# Substitutions in a minibinder against ribosomal protein uL10

The target was large ribosomal subunit protein uL10 from Desulfurella, possibly a single domain of it.

Target sequence: MRKEKKIEIVETIKKNLENAQAVFLVDYSGVDVKKLESIREQVKELGDTFNVIKNTLVAKATQDTKWSNILSLLEGPNTFAVSYSDPIALAKLLLKAEKGIEKLQLKSAVMYGSVFNHDQIEAISKLPSREVLLAMLLGVLNAPARGLVSVLAGVLRKPLYALNAIKEQKSK

Starting binder: QDEEEEAREEMMIIIIVLIHELKELIEALKQSDDEEDRESNRKIIKKLEELKAEFEELLEELEEEEQ

A model of the two together, with the target as the first chain:
């Protein structure tokens, strides 16, 4: 029973990750079940999933896949929030939930082939939605790429001097 | 100094996100079955690939600055 059930769960996790864009790891320790279910329903409205899964099962599902970066993050209790279309939207939702629920902690995420810590997820969450980003990309097809980066950096309220400094170093 | 490192990391994150979105858009356009849009899609795909290459170059420059 338990071995066959574990194999089934691992295969389900593998299947669910085939089309995933991001996986967020959330510490749910001490969080009221009612609040967890509320978060799960909000995540479901995005078309995403939010599930408590044993770390050992996630490790077996990810160890030989493109999601293997998750292995180093599997410490302590985890809920796994999986985004399928708009990781920025899910990041915003999870950070908002974290502010509203004292014991809920967003720990890290694996997306875009990289591991992101909490501060980096916050930066991603300040970006416009996927639809707006796509519109911006289409709007700048004939413009220098640095212009779009500068606009988005302005949304994060960072000065343009960092881009200019890199440009000056390159031309030397 | 801390401000320069933070700004560089944020720009790298922005560029990583933009590269990903460009990749997804290019793949979606390549898989379009609409034959009426085929020539127009090829022109758009070419421009998107050029823009993606510019972002990839910027990312490499920022990564070299880490060392």

Nothing was tested at the bench, so all structures and effects on binding are model predictions.

## Candidate 1: I16K/L22T

I16K/L22T scored above the starting design and became the incumbent. On the binder's first helix, Ile16 had packed against target Tyr112 and Leu22 against target Leu137. Lys16 found no lasting partner and Thr22 only grazed Leu137, so these contacts did not explain the gain.

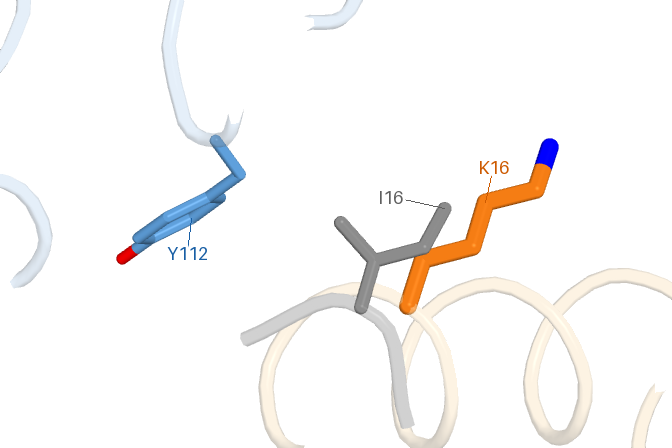
I16K beside target Tyr112, with the old side chain gray, the new one orange and target residues blue. Each close-up shows one of several predicted models, with close polar atoms joined by dashes; the text goes by what most predictions agree on, which may be fewer bonds.

## Candidate 2: E21D/L62I/E65A

This candidate scored below the incumbent. Binder Glu21 had formed a salt bridge with target Arg130, which the shorter Asp21 hardly reached. Positions 62 and 65 made no steady contact before or after, leaving the lost bridge as the likeliest cause.

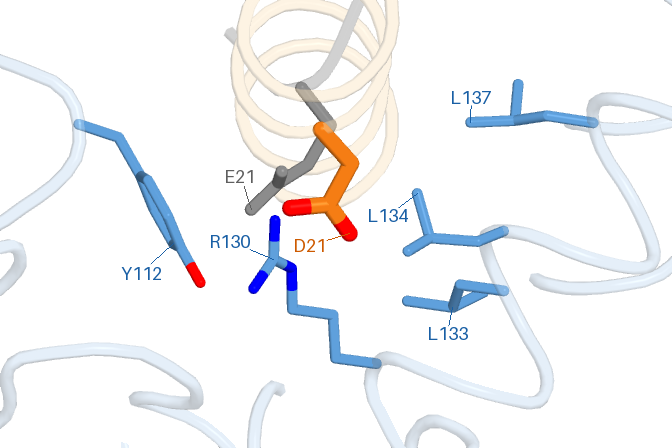
E21D with target Arg130, Leu133, Leu134 and Leu137.

## Candidate 3: L18P/F55M/L58M

L18P/F55M/L58M scored far below the incumbent, with no reliable bound structure. Binder Leu18 had packed against target Leu148 and Leu152. On the second helix, Phe55 had covered target Leu137, Ala145 and Val149, and Leu58 had met Ala145 and Arg146. A helix-breaking proline was the obvious suspect, though the methionines could have contributed.

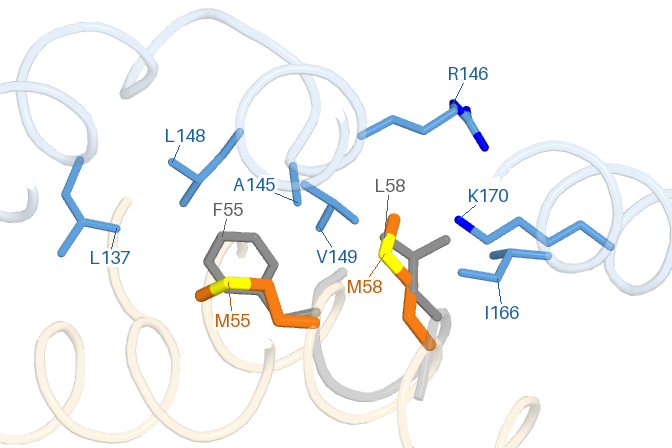
L58M and F55M with target Leu137, Ala145, Arg146 and Val149.

## Candidate 4: L51N/A53G

Scoring above the incumbent, L51N/A53G replaced it. Binder Asn51 kept leucine's contact with target Ala145, and its amide added a hydrogen bond to the backbone of target Val140. Position 53 stayed off the interface, so Asn51 was the more plausible contributor.

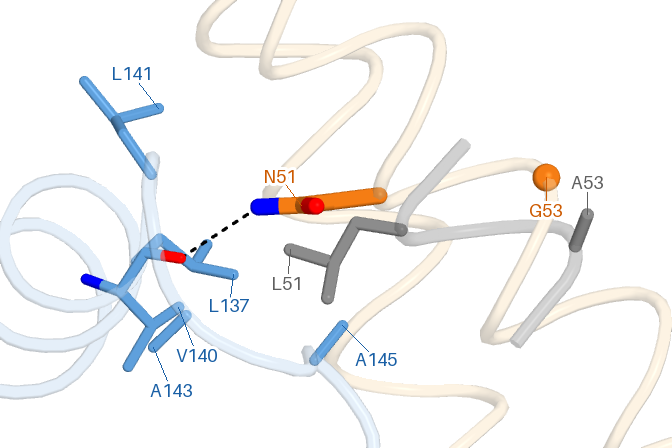
L51N and A53G with target Val140, Leu141 and Ala145.

## Candidate 5: I15V/F55Y/E64A

This trio scored above the incumbent and was carried forward. Binder Tyr55 retained phenylalanine's packing and added a hydrogen bond to the backbone of target Ala145, a possible source of the gain. Val15 met target Val149 as isoleucine had, and position 64 had no partner. The backbone hydrogen bonds from binder Asn51 and Glu54 disappeared, so neither seemed essential.

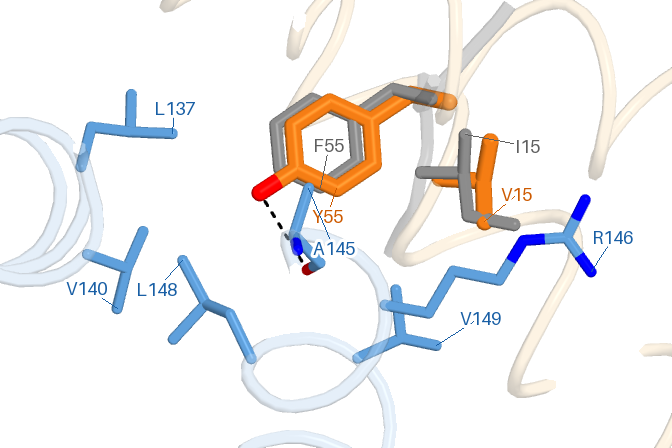
F55Y and I15V with target Leu137, Ala145 and Val149.

## Candidate 6: L25V/Y55I/L58Y

L25V/Y55I/L58Y scored far below the incumbent. Binder Val25 only brushed target Leu134 and Leu138, where leucine had packed. Ile55 kept target Ala145 but lost Leu137, Val149 and the hydrogen bond, while Tyr58 preserved leucine's contacts. The smaller side chains at 25 and 55 probably left hydrophobic surface underfilled.

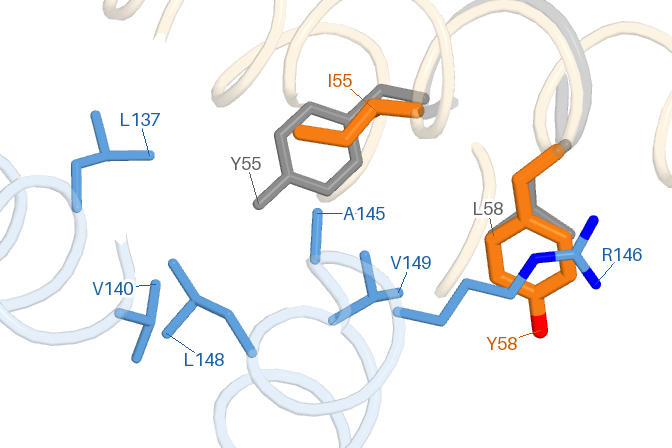
Y55I and L58Y with target Leu137, Ala145, Arg146 and Val149.

## Candidate 7: I13Y/K16Y/L58E

The score for I13Y/K16Y/L58E fell far below the incumbent's. Binder Ile13 had nestled against target Phe116, Gln120 and Ile124; the bulkier tyrosine engaged only Gln120, albeit with a hydrogen bond. Tyr16 lost the hydrogen bond that Lys16 by then made to target Ser114. Glu58 kept leucine's partners but brought charge beside target Val149. Any of these could have hurt.

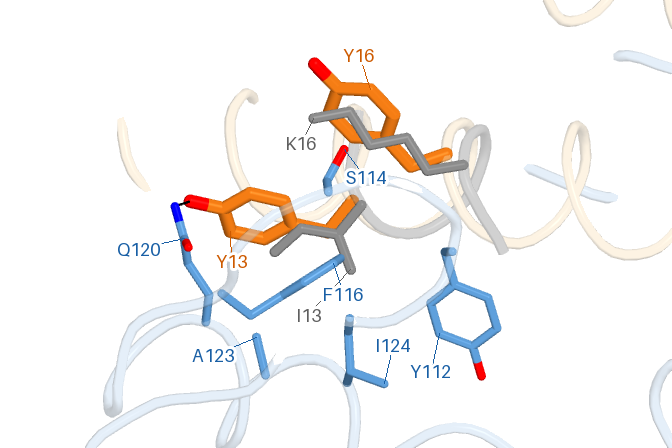
I13Y and K16Y with target Ser114, Phe116, Gln120 and Ile124.

## Candidate 8: L48I/Y55M

This pair scored far below the incumbent. Binder Ile48 still met target Leu141, but Met55 held only target Ala145, giving up Leu137, Val149 and the hydrogen bond. As with isoleucine, hydrophobicity alone seemed a poor replacement for a broad ring.

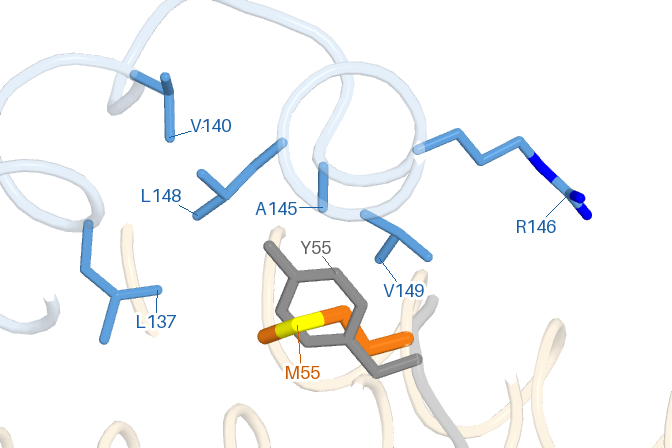
Y55M with target Leu137, Ala145 and Val149.

## Candidate 9: I14W/K16N/L25H

I14W/K16N/L25H scored far below the incumbent. Binder Ile14 had fitted among target Val149, Leu152, Ala153 and Leu156. Tryptophan lost Val149 and Leu156, reaching instead to Leu127 and the backbone of Ala123. Asn16 lost target Ser114, and the more polar His25 scarcely met target Leu138. Neighboring contacts changed too, suggesting a displaced first helix.

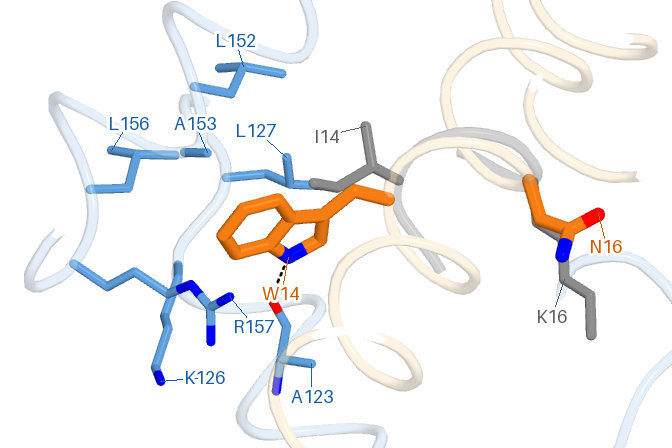
I14W and K16N with target Ala123, Leu127, Leu152, Ala153 and Leu156.

## Candidate 10: E9K/L18Q/E57T

These substitutions scored far below the incumbent, and the complex could not be modelled with confidence. Binder Glu9 had hydrogen-bonded to target Gln120, and Glu57 had lightly touched target Arg146. Glutamine suits helices, so any harm at position 18 more likely came from placing a polar group against target Leu148 and Leu152.

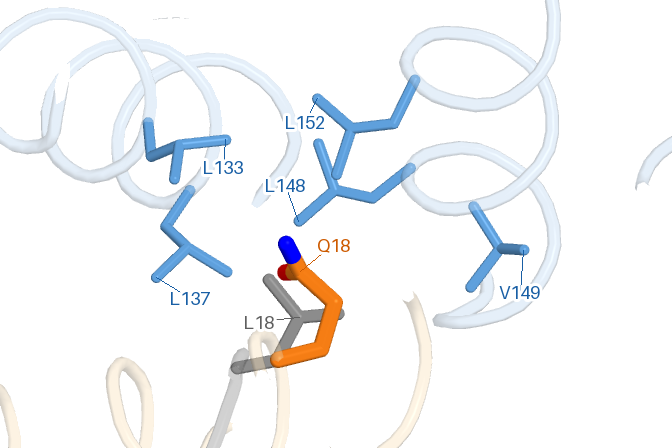
L18Q with target Leu137, Leu148 and Leu152.

## Candidate 11: N51A/E54R

N51A/E54R scored far below the incumbent. Binder Asn51 and Glu54 had both rested on target Ala145. Ala51 merely skimmed target Leu141, while Arg54 bonded to that residue's backbone. Binder Tyr55 lost its hydrogen bond and its contact with target Val149, so disturbing its neighbors may have unseated the ring.

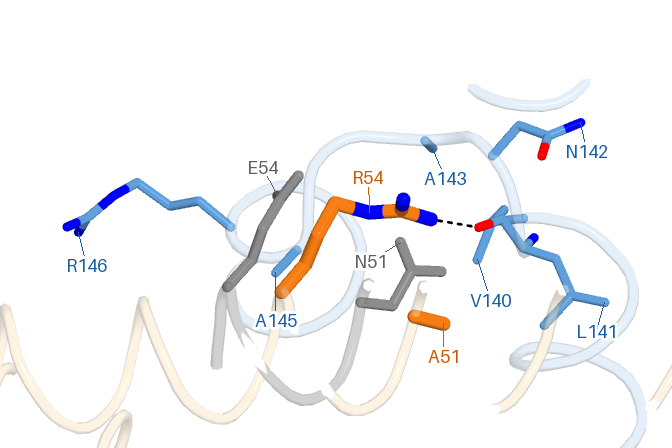
E54R and N51A with target Leu141, Ala145 and Arg146.

## Candidate 12: E24G/N51M/Y55F

Here the candidate scored below the incumbent. Binder Phe55 kept the ring's packing but lacked the hydroxyl that bonded to target Ala145. Met51 left Ala145 for target Leu137, Val140 and Leu141. Gly24 gave up faint contacts with target Gln21 and Arg130 and may have loosened the helix. The effects could not be separated.

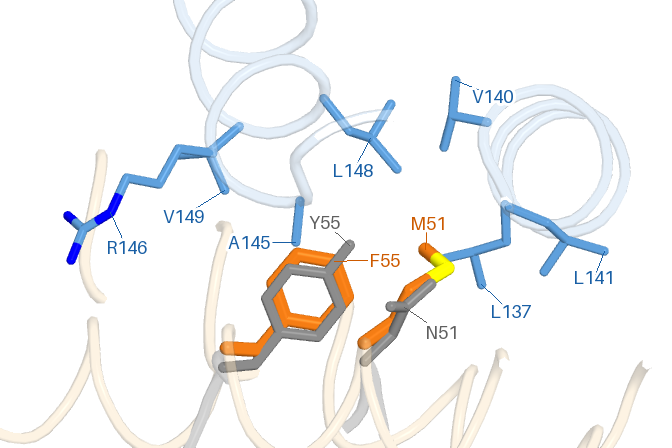
Y55F and N51M with target Leu137, Val140, Leu141, Ala145 and Val149.

## Candidate 13: N51Q/E57Q

N51Q/E57Q scored below the incumbent. The longer binder Gln51 hydrogen-bonded to the backbones of target Val140 and Ala143 and packed against Leu141, but left Ala145. Gln57 lost glutamate's charge and its light contact with target Arg146. Extra hydrogen bonds did not guarantee better predicted binding.

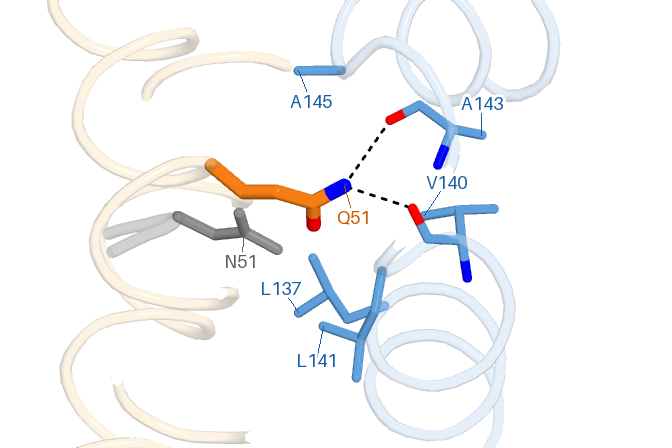
N51Q with target Val140, Leu141, Ala143 and Ala145.

## Candidate 14: I13E/E21A/E54R

I13E/E21A/E54R scored far below the incumbent and yielded no trustworthy binding geometry. Binder Glu13 brought charge to the site by target Phe116 and Ile124, Ala21 could not bridge to target Arg130, and Arg54 reversed a charge beside target Ala145. Each was a plausible liability.

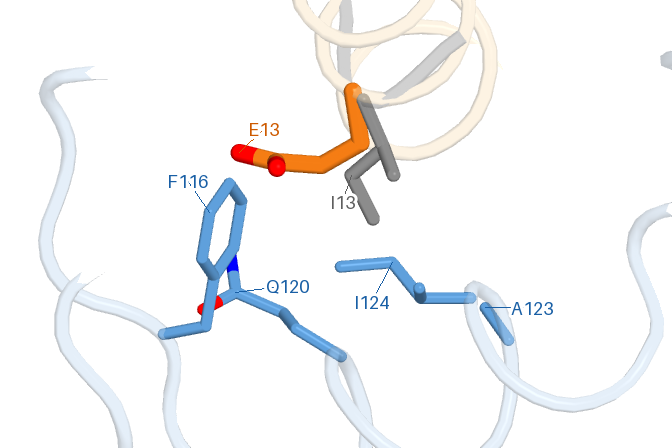
I13E laid onto the incumbent's pose, with target Phe116, Gln120 and Ile124.

## Candidate 15: A7E/L18K/Y55W

This combination scored far below the incumbent, its placement on the target uncertain. Binder Ala7 had only skirted target Arg157. Lys18 would have set a charge against target Leu148 and Leu152, and Trp55 may have been too large for tyrosine's site.

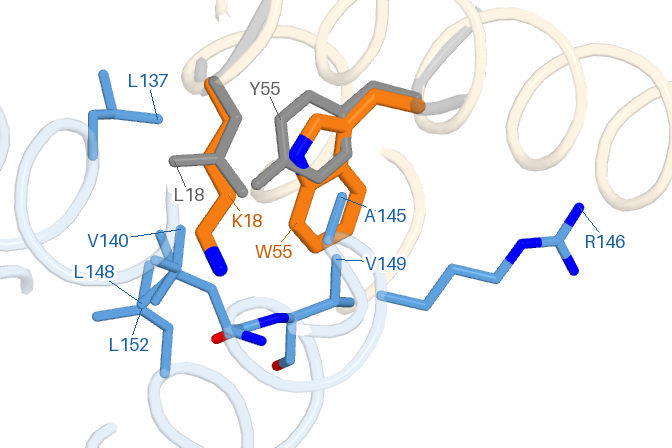
Y55W and L18K laid onto the incumbent's pose, with target Ala145, Leu148, Val149 and Leu152.

## Candidate 16: Q1S/L29F/I45V

Q1S/L29F/I45V scored above the incumbent and took its place. Binder Phe29 reached target Leu138, where leucine had made no steady contact, while positions 1 and 45 remained off the interface. Binder Glu21 also gained target Leu134, and Leu25 gained Leu137. Wider coverage of this leucine-rich surface probably helped.

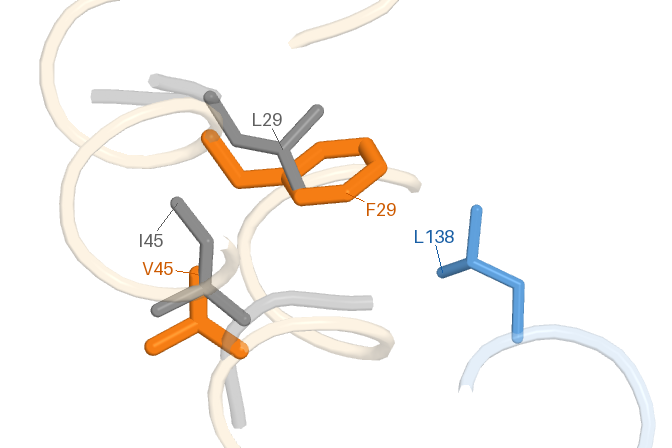
L29F and I45V with target Leu138.

## Candidate 17: E4D/E21Q/N51S

E4D/E21Q/N51S scored far below the incumbent. Binder Gln21, similar in size to glutamate but neutral, lost target Arg130 and lay against Leu133 and Leu134. The smaller Ser51 hardly reached target Ala145, and position 4 had no partner either way. The lost salt bridge and thinner packing may both have counted.

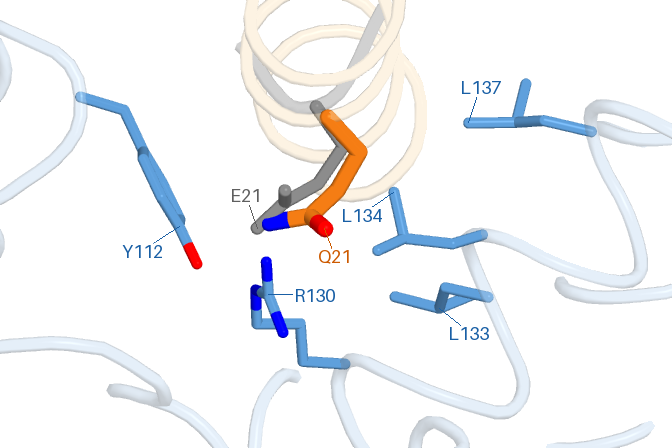
E21Q with target Arg130, Leu133 and Leu134.

## The resulting design

Candidate 16 was the overall best, scoring far above the start with a confidently predicted interface. It carried Q1S/I15V/I16K/L22T/L29F/I45V/L51N/A53G/F55Y/E64A.

Final binder: SDEEEEAREEMMIIVKVLIHETKELIEAFKQSDDEEDRESNRKIVKKLEENKGEYEELLEELEAEEQ

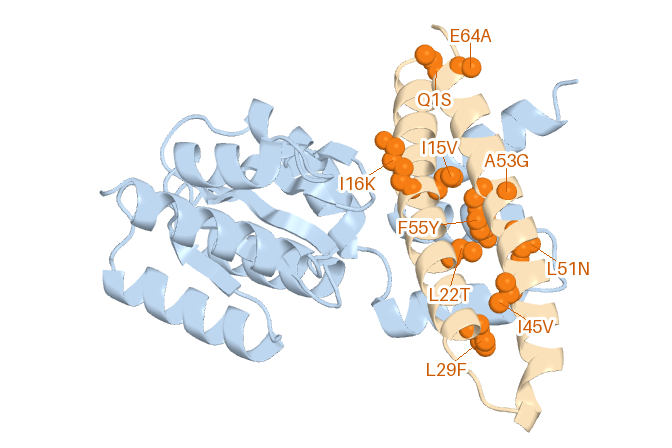
The final complex, with the target pale blue, the binder pale orange and side chains that differ from the start as orange spheres.

## What this target wants from a binder

Substitutions always came in groups, so these preferences were inferred. On the binder's first helix, the predictions favored aliphatic Ile13, Ile14, Leu18 and Leu25 against the target's hydrophobic surface, with Phe29 extending coverage to target Leu138. Glu21 appeared to supply both the reach and the charge for target Arg130, and Lys16 suited target Ser114.

On the second helix, they favored Tyr55, with its ring across target Leu137, Ala145 and Val149 and a hydrogen bond to the Ala145 backbone. Asn51 and Glu54 also rested on Ala145, while Leu58, Glu57 and Glu61 engaged target Arg146.

The predictions disfavored proline or polar residues at binder position 18, bulky rings at 13 and 14, charge at 13, smaller or more polar residues at 25, and shortening or neutralizing Glu21. They also went against replacing Asn51, putting arginine at 54, and using isoleucine, methionine or tryptophan at 55.